# Recognition of a VapC45 PIN-like domain by a nanobody

The surface covered by this nanobody spans helices, strands and a loop of a VapC45 PIN-like domain-containing protein from Sphaerotilaceae. It combines hydrophobic side chains with charged and polar groups. All structures and binding effects described here are computed rather than measured, and they may be mistaken.

Target sequence: MKVMFDNNLSETIARAISVLSEEKDLAERVVHLQEVFPAHMADTAWMDGLGAQGSCWVVITRDQLSKRAGEERKAIRRNGLIAYVLDNQWASQTFWPMASRLVDWWPLIVQHARTARAGVYRVPWKMGTARQLTSC

Starting nanobody: QVQLQESGGGLVQPGGSLRLSCAASGTILFSDMAGWYRQAPGKERELVASILNTDVTSYAESVEGRFTISRDNVKNTLYLQMNSLKPEDTAMYYCRDILEDSWGQGTQVTVSS

Predicted complex (target, then binder):
Amino acid sequence: MKVMFDNNLSETIARAISVLSEEKDLAERVVHLQEVFPAHMADTAWMDGLGAQGSCWVVITRDQLSKRAGEERKAIRRNGLIAYVLDNQWASQTFWPMASRLVDWWPLIVQHARTARAGVYRVPWKMGTARQLTSC
Amino acid sequence: QVQLQESGGGLVQPGGSLRLSCAASGTILFSDMAGWYRQAPGKERELVASILNTDVTSYAESVEGRFTISRDNVKNTLYLQMNSLKPEDTAMYYCRDILEDSWGQGTQVTVSS
């Protein structure tokens, strides 16, 4: 499984997750969008690029993907991508709480992605007792 | 296991051209995602160009229209054609197999009169 962190997330956090994922054999490779695509590239264009590879790609983003009549959500589905959207409560967090909570969620995200169908899933800031990821 | 070796760097005048090559050895081909990066002294390493296994290419804004990334899967080689070179293109250039996180040793490009 390969993972792409969107531009609205810290490259430093993506690198930290990459190291942790490799040590625990959770994901094959974690990359940040800036390592591969320029910032001005349209989201649907790089999503189509990932879909054409025929690999299973997971996308992590803070973008709620609700704009432009859902064009990005459509691109995710047509390309077989599995997107995890950090809900709006993540946006009010500073660096260290956000990094810590993402590390806590990370094994659950990877486990969910192994059997998830293509689509968009919400990662709530609060983990709760059920620790569930819901389609949205 | 992938060993990457860049070549083709050197000294060139402004407006000149160079072609960088990156040969991959070992058991893994440049396959899904590869790129060129550069680092000038005192600066962070930056993406110059990338290419996917589908031949979709991407370029940094500063080089778009002047540089062309390509690959030859038979020779297992990644290329960067650099035209209309400027002094600000002076840097150490590195190739990378992005998904394997494998880097070459670098090749120096110097654009100076």

Numbering runs sequentially along each chain and follows no antibody scheme. Residues belong to the nanobody unless marked as the target's. Each mutant is compared with the parent sequence, the best design up to that point.

## 1. Positions 52 and 101

The first mutant changes leucine 52 to isoleucine and aspartate 101 to alanine. Leu52, in CDR2, rests against target Phe37 and Gly49, while Asp101, in CDR3, forms a salt bridge with target Arg29. Once both substitutions are introduced, the predicted interaction strengthens, and the mutant becomes the parent sequence.

Ile52 keeps the leucine's contacts and adds target Gln53, whereas Ala101 only grazes target Arg29. Better packing may outweigh the lost salt bridge, though the two effects cannot be separated.

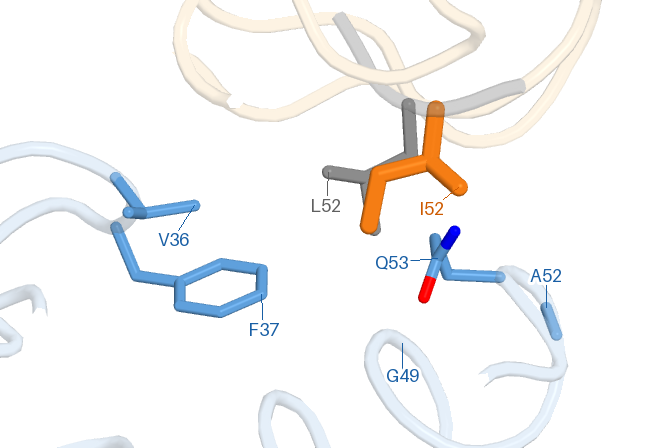
Leucine 52 to isoleucine near target Phe37, Gly49 and Gln53, with the old side chain gray, the new one orange and target residues blue. In every panel, a dashed line is a polar contact in that particular model; the description keeps to bonds found in a majority of the models.

## 2. Positions 32 and 98

This mutant changes aspartate 32 to glutamate and isoleucine 98 to proline. Asp32, in CDR1, hydrogen-bonds to target Gln53, and Ile98, in CDR3, touches target Val36. Relative to the parent sequence, the pair makes the modelled interaction much weaker.

Glu32 gains a salt bridge to target Lys2, and Pro98 meets target Glu35 and Val36. These contacts do not explain the loss, but proline may constrain the loop unfavorably.

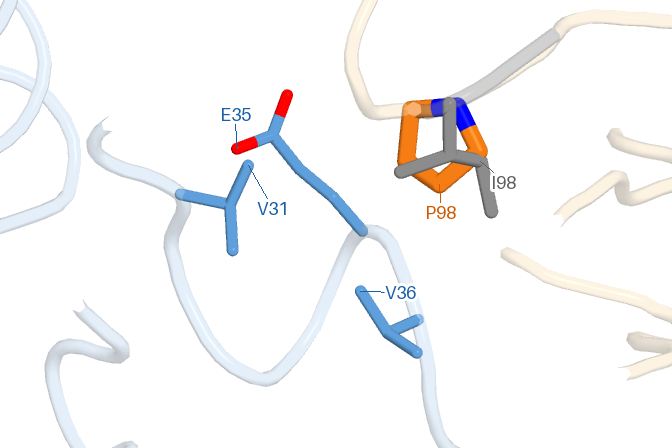
Isoleucine 98 to proline beside target Glu35 and Val36.

## 3. Positions 33 and 100

Here the substitutions are methionine 33 to isoleucine and glutamate 100 to methionine. Met33 lies against target Val36, Gln53 and Trp57, while Glu100 merely brushes target Arg29. When they are introduced, the complex is predicted to be weaker.

Met100 makes no lasting contact. Both Ile33 and framework Leu47 are out of touch with target Val36, suggesting that the branched residue fits less well than flexible methionine.

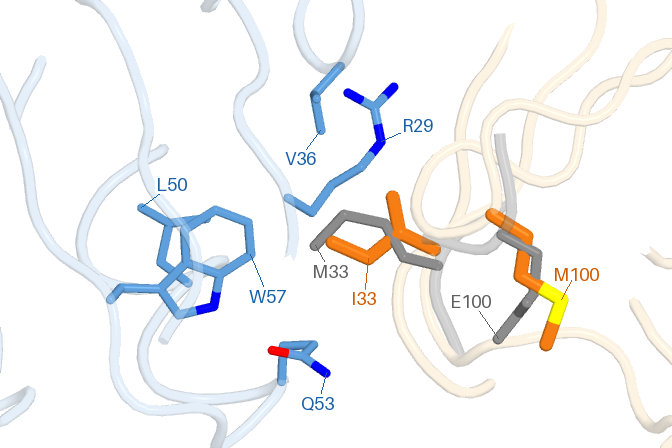
Methionine 33 to isoleucine and glutamate 100 to methionine, with target Arg29, Val36 and Trp57.

## 4. Positions 58 and 59

Two CDR2 neighbors change, serine 58 to glycine and tyrosine 59 to asparagine. Ser58 sits against Pro38 in the target's loop, which Tyr59 only skims. The computed effect on target engagement is a large reduction.

Both new residues make only marginal contact, and Asn53 loses its hydrogen bond to the backbone of target Ala52. Glycine may both remove packing and loosen CDR2.

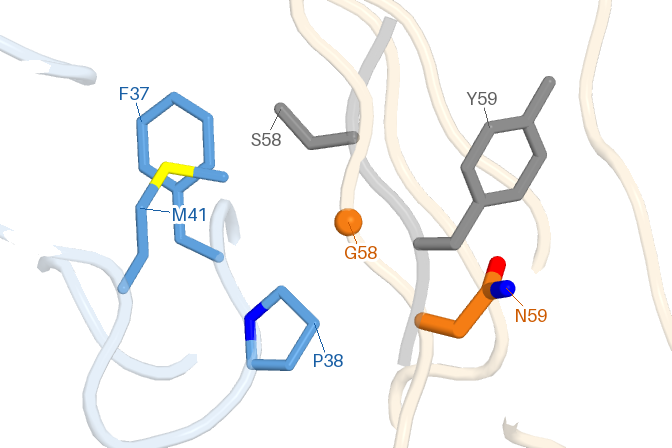
Serine 58 to glycine and tyrosine 59 to asparagine near target Pro38 and Met41.

## 5. Positions 56 and 58

This mutant changes valine 56 to asparagine and serine 58 to phenylalanine. Val56 lightly touches target Gly49 and Ala52, and Ser58 meets target Pro38. All told, the mutant is predicted to bind more strongly, and it becomes the parent sequence.

Phe58 spreads across target Phe37, Pro38 and Met41, while Asn56 stays peripheral. An aromatic ring suits this nonpolar loop and is the likelier contributor, although it is not tested alone.

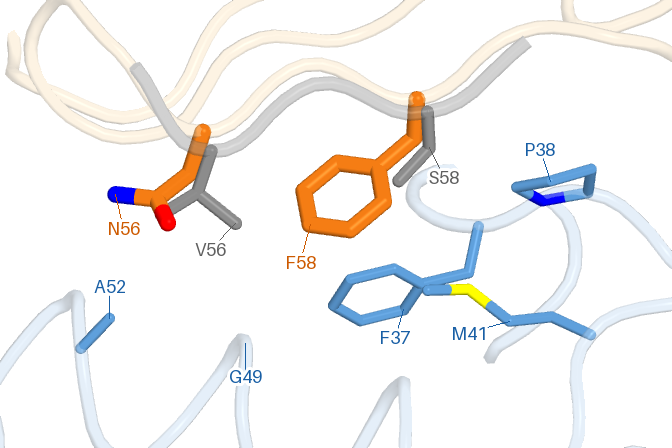
Serine 58 to phenylalanine and valine 56 to asparagine, with target Phe37, Pro38, Met41 and Ala52.

## 6. Positions 52 and 58

The substitutions are isoleucine 52 to methionine and phenylalanine 58 to tyrosine. Ile52 contacts target Phe37, Gly49 and Gln53, and Phe58 covers the target's loop. Once they are introduced, the modelled interaction weakens.

Tyr58 preserves the ring's contacts, but Met52 retains only target Phe37, and Leu99 parts from target Trp57. Poorer packing at 52 is a plausible cause, though the added hydroxyl may also matter.

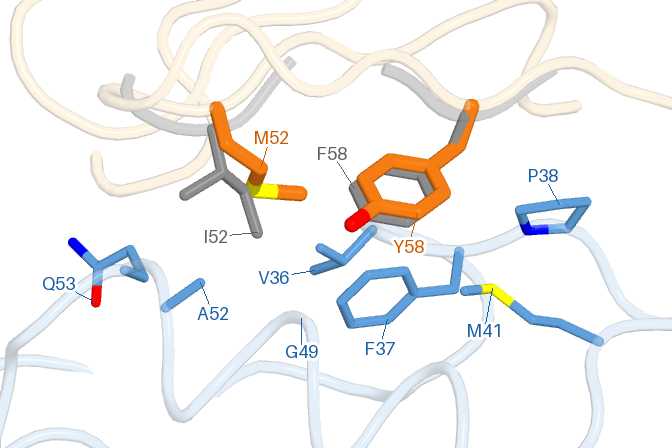
Phenylalanine 58 to tyrosine and isoleucine 52 to methionine, with target Phe37, Pro38, Gly49 and Gln53.

## 7. Positions 32, 58 and 101

This mutant changes aspartate 32 to histidine, phenylalanine 58 to tryptophan and alanine 101 to glutamine. The old residues respectively hydrogen-bond to target Gln53, cover the target's loop and touch target Arg29. Relative to the parent sequence, the combination makes the predicted interaction far weaker.

His32 loses the hydrogen bond, Gln101 still meets target Arg29, and Trp58 extends to target Gly49. The larger ring may shift the nanobody, since Leu47 leaves target Glu35.

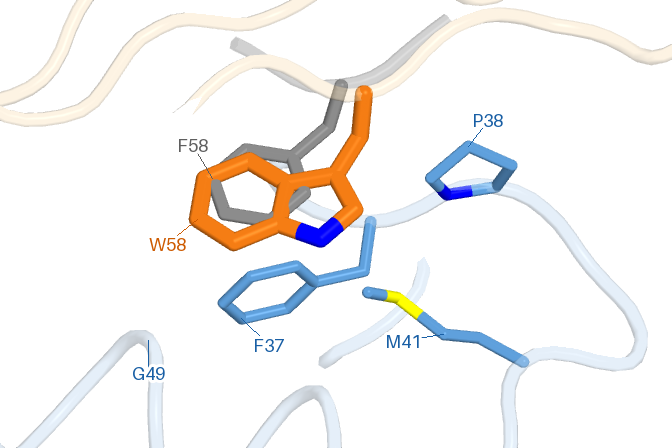
Phenylalanine 58 to tryptophan beside target Phe37, Pro38, Met41 and Gly49.

## 8. Positions 33 and 59

Here the changes are methionine 33 to tyrosine and tyrosine 59 to serine. Met33 nestles among target Val36, Gln53 and Trp57, while Tyr59 skims target Pro38 and His40. When both are introduced, the computed complex is much weaker.

Ser59 remains marginal. Tyr33 additionally reaches target Leu50, but Asp32 loses its hydrogen bond to target Gln53. The rigid ring may crowd this site.

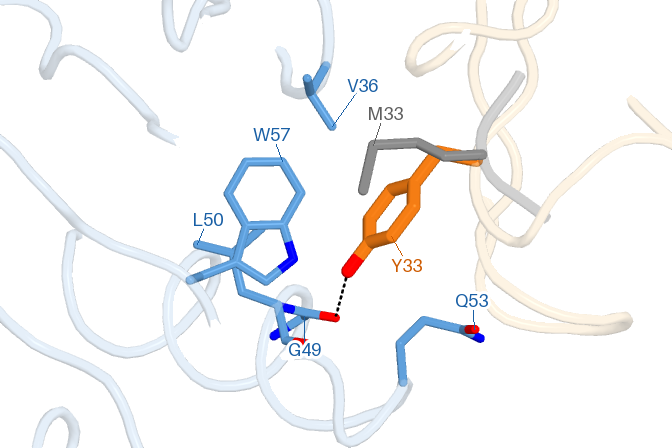
Methionine 33 to tyrosine among target Val36, Leu50, Gln53 and Trp57.

## 9. Positions 56 and 58

This mutant changes asparagine 56 to threonine and phenylalanine 58 to asparagine. Asn56 grazes target Ala52, and Phe58 spans target Phe37, Pro38 and Met41. The predicted effect on engagement is a sharp decline.

Thr56 is equally peripheral, while Asn58 no longer reaches target Met41. A small amide is probably poor cover for this hydrophobic surface.

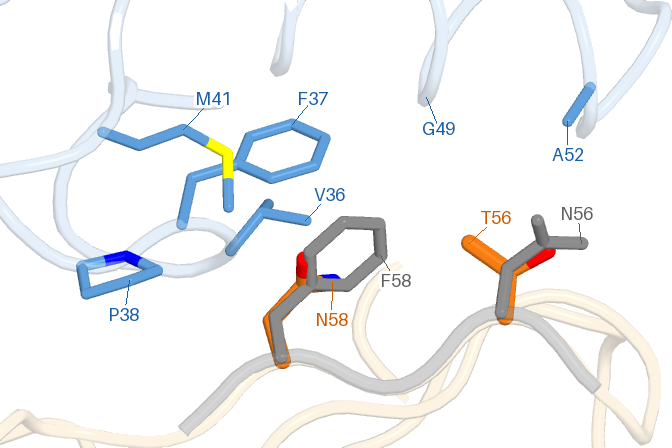
Phenylalanine 58 to asparagine and asparagine 56 to threonine, with target Phe37, Pro38, Met41 and Ala52.

## 10. Positions 96 and 99

The CDR3 substitutions are arginine 96 to tyrosine and leucine 99 to lysine. Arg96 forms a salt bridge with target Glu35, and Leu99 leans on target Lys2 and Trp57. All told, the mutant is expected to bind far more weakly.

No reliable arrangement of the complex emerges, so new contacts cannot be assigned. Removing a salt bridge while placing a positive charge near target Lys2 could be responsible.

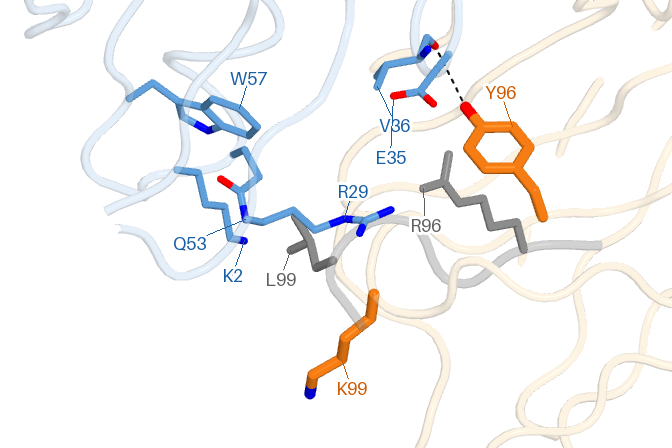
Leucine 99 to lysine and arginine 96 to tyrosine, with target Lys2, Glu35 and Trp57.

## 11. Positions 32 and 99

This mutant changes aspartate 32 to tyrosine and leucine 99 to tryptophan. Asp32 hydrogen-bonds to target Gln53, and Leu99 contacts target Lys2 and Trp57. Once the pair is introduced, the predicted interaction weakens greatly.

Tyr32 touches target Gln53 without a hydrogen bond. Trp99 gains a backbone hydrogen bond with target Arg29 but leaves target Trp57, and Leu47 loses target Glu35 and Val36. The added bulk may unseat the nanobody.

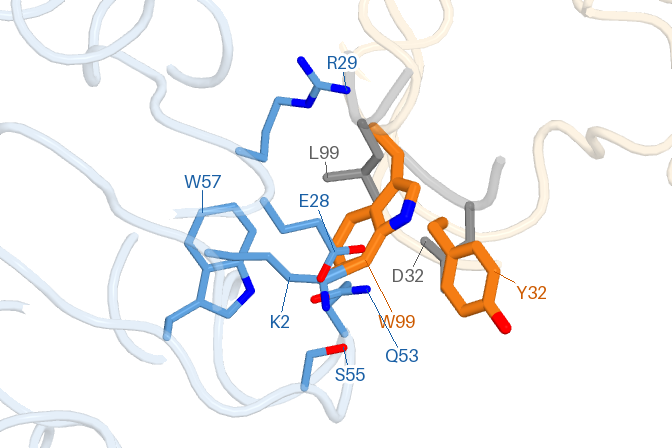
Leucine 99 to tryptophan and aspartate 32 to tyrosine, with target Lys2, Arg29, Gln53 and Trp57.

## 12. Positions 28, 100 and 101

The substitutions are isoleucine 28 to threonine, glutamate 100 to leucine and alanine 101 to asparagine. Of the old residues, only Ala101 keeps steady contact, with target Arg29. Relative to the parent sequence, these changes make the modelled interaction stronger, and all are carried forward.

Thr28 and Leu100 stay clear of the target, while Asn101 adds a hydrogen bond to target Arg29. That bond is the visible gain, but the other substitutions could act indirectly.

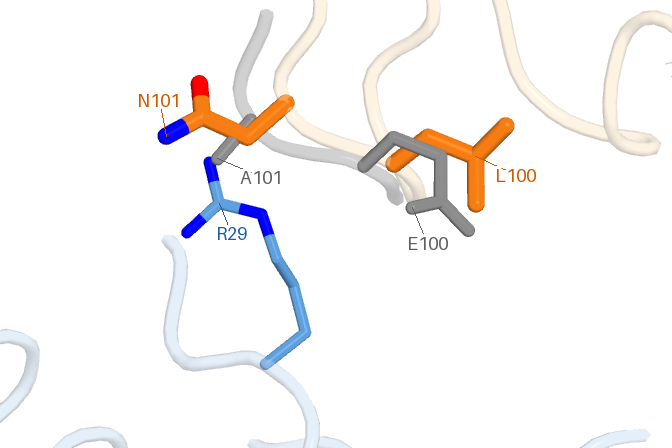
Alanine 101 to asparagine and glutamate 100 to leucine, with target Arg29.

## 13. Positions 59, 98 and 99

This mutant changes tyrosine 59 to threonine, isoleucine 98 to leucine and leucine 99 to glycine. Tyr59 brushes target Pro38. Ile98 touches target Val36 and makes a backbone hydrogen bond with target Arg29, while Leu99 meets target Lys2, Gln53 and Trp57. When the substitutions are introduced, the predicted complex is far weaker.

Thr59 changes little, but Leu98 shifts to target Glu35, Gly99 loses the leucine's packing, and both hydrogen bonds to target Arg29 disappear. CDR3 appears to lose its anchorage.

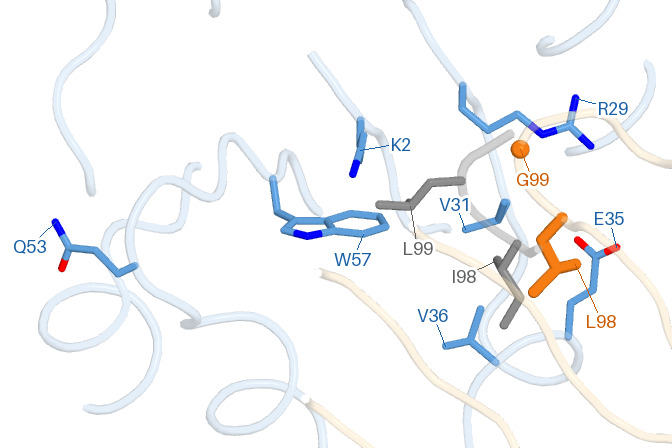
Isoleucine 98 to leucine and leucine 99 to glycine, with target Arg29, Glu35, Val36 and Trp57.

## 14. Positions 33, 58 and 96

Here the changes are methionine 33 to phenylalanine, phenylalanine 58 to isoleucine and arginine 96 to alanine. Met33 sits by target Val36 and Trp57, Phe58 covers the target's loop, and Arg96 pairs with target Glu35. The computed effect on engagement is a large loss.

Phe33 adds target Phe37 and Leu50, but Ile58 misses target Met41 and Ala96 abandons the salt bridge. Ser50 also loses its hydrogen bond to the backbone of target Val36. Any of these changes could contribute.

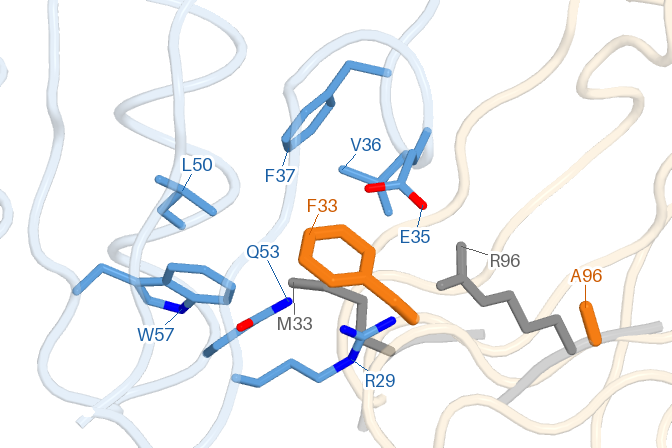
Methionine 33 to phenylalanine and arginine 96 to alanine, with target Glu35, Val36, Leu50 and Trp57.

## 15. Positions 59 and 96

This mutant changes tyrosine 59 to leucine and arginine 96 to tyrosine. Tyr59 grazes target Pro38, and Arg96 bridges to target Glu35 while lying near the like charge of target Arg29. All told, the mutant is predicted to bind more weakly.

Leu59 stays peripheral, and Tyr96 hydrogen-bonds to target Arg29. That bond and the relief of repulsion apparently fail to repay the lost salt bridge.

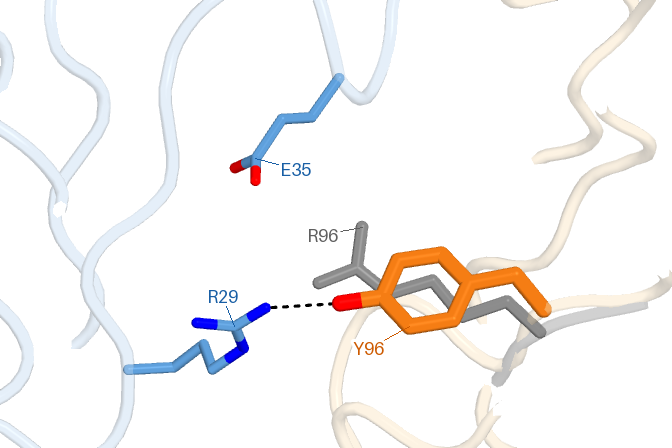
Arginine 96 to tyrosine near target Arg29 and Glu35.

## 16. Positions 32, 50 and 99

The substitutions are aspartate 32 to tryptophan, serine 50 to asparagine and leucine 99 to tyrosine. Asp32 now only skims target Gln53, Ser50 hydrogen-bonds to the backbone of target Val36, and Leu99 contacts target Lys2, Gln53 and Trp57. Once they are introduced, the predicted interaction weakens severely.

The complex has no dependable modelled geometry. Every replacement is larger, so crowding is possible but unconfirmed.

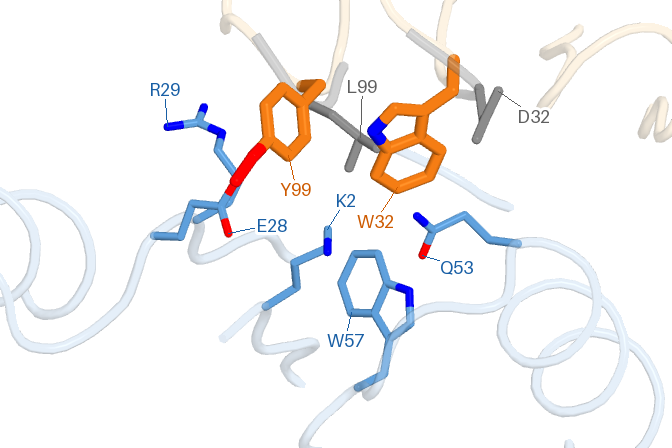
Leucine 99 to tyrosine and aspartate 32 to tryptophan, with target Lys2, Gln53 and Trp57.

## What the target wants from a binder

The best design is mutant 12, with Thr28, Ile52, Asn56, Phe58, Leu100 and Asn101. It is predicted to bind far better than the starting nanobody, and its interface is modelled with confidence.

Final nanobody: QVQLQESGGGLVQPGGSLRLSCAASGTTLFSDMAGWYRQAPGKERELVASIINTDNTFYAESVEGRFTISRDNVKNTLYLQMNSLKPEDTAMYYCRDILLNSWGQGTQVTVSS

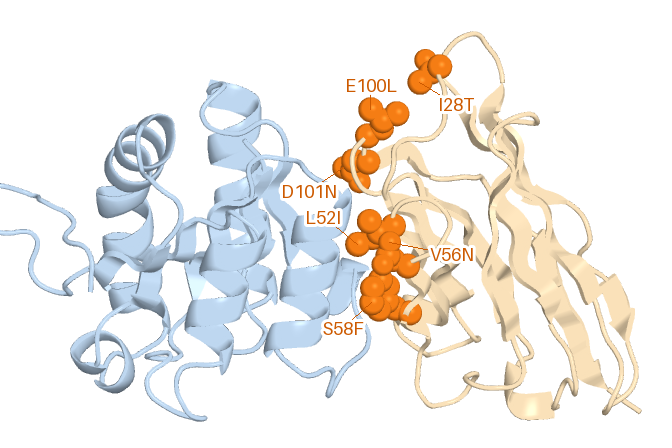
The final complex, with the target pale blue, the nanobody pale orange and side chains that differ from the start as orange spheres.

The predictions favor closely fitted hydrophobic side chains: flexible Met33 against target Val36 and Trp57, branched Ile52 between target Phe37 and Gln53, and aromatic Phe58 over target Phe37, Pro38 and Met41. Leu47 and Ile98 also cover target Val36, and Leu99 meets target Lys2 and Trp57.

Among polar groups, they favor positive Arg96 opposite target Glu35 and the short amide of Asn101 at target Arg29. Tyr37, Ser50 and Asn53 supply hydrogen bonds to the target's backbone. Positions 28, 56, 59 and 100 offer little direct contact.

Because the substitutions come in groups, individual preferences remain inferences. The predictions nevertheless argue against aromatic rings at 32, 33 and 99, smaller or larger replacements for Phe58, proline or glycine at the CDR3 contacts, and removing the charge at 96. On this surface, extra contacts often accompany weaker predicted binding, so preserving the existing fit appears to matter more than adding bulk.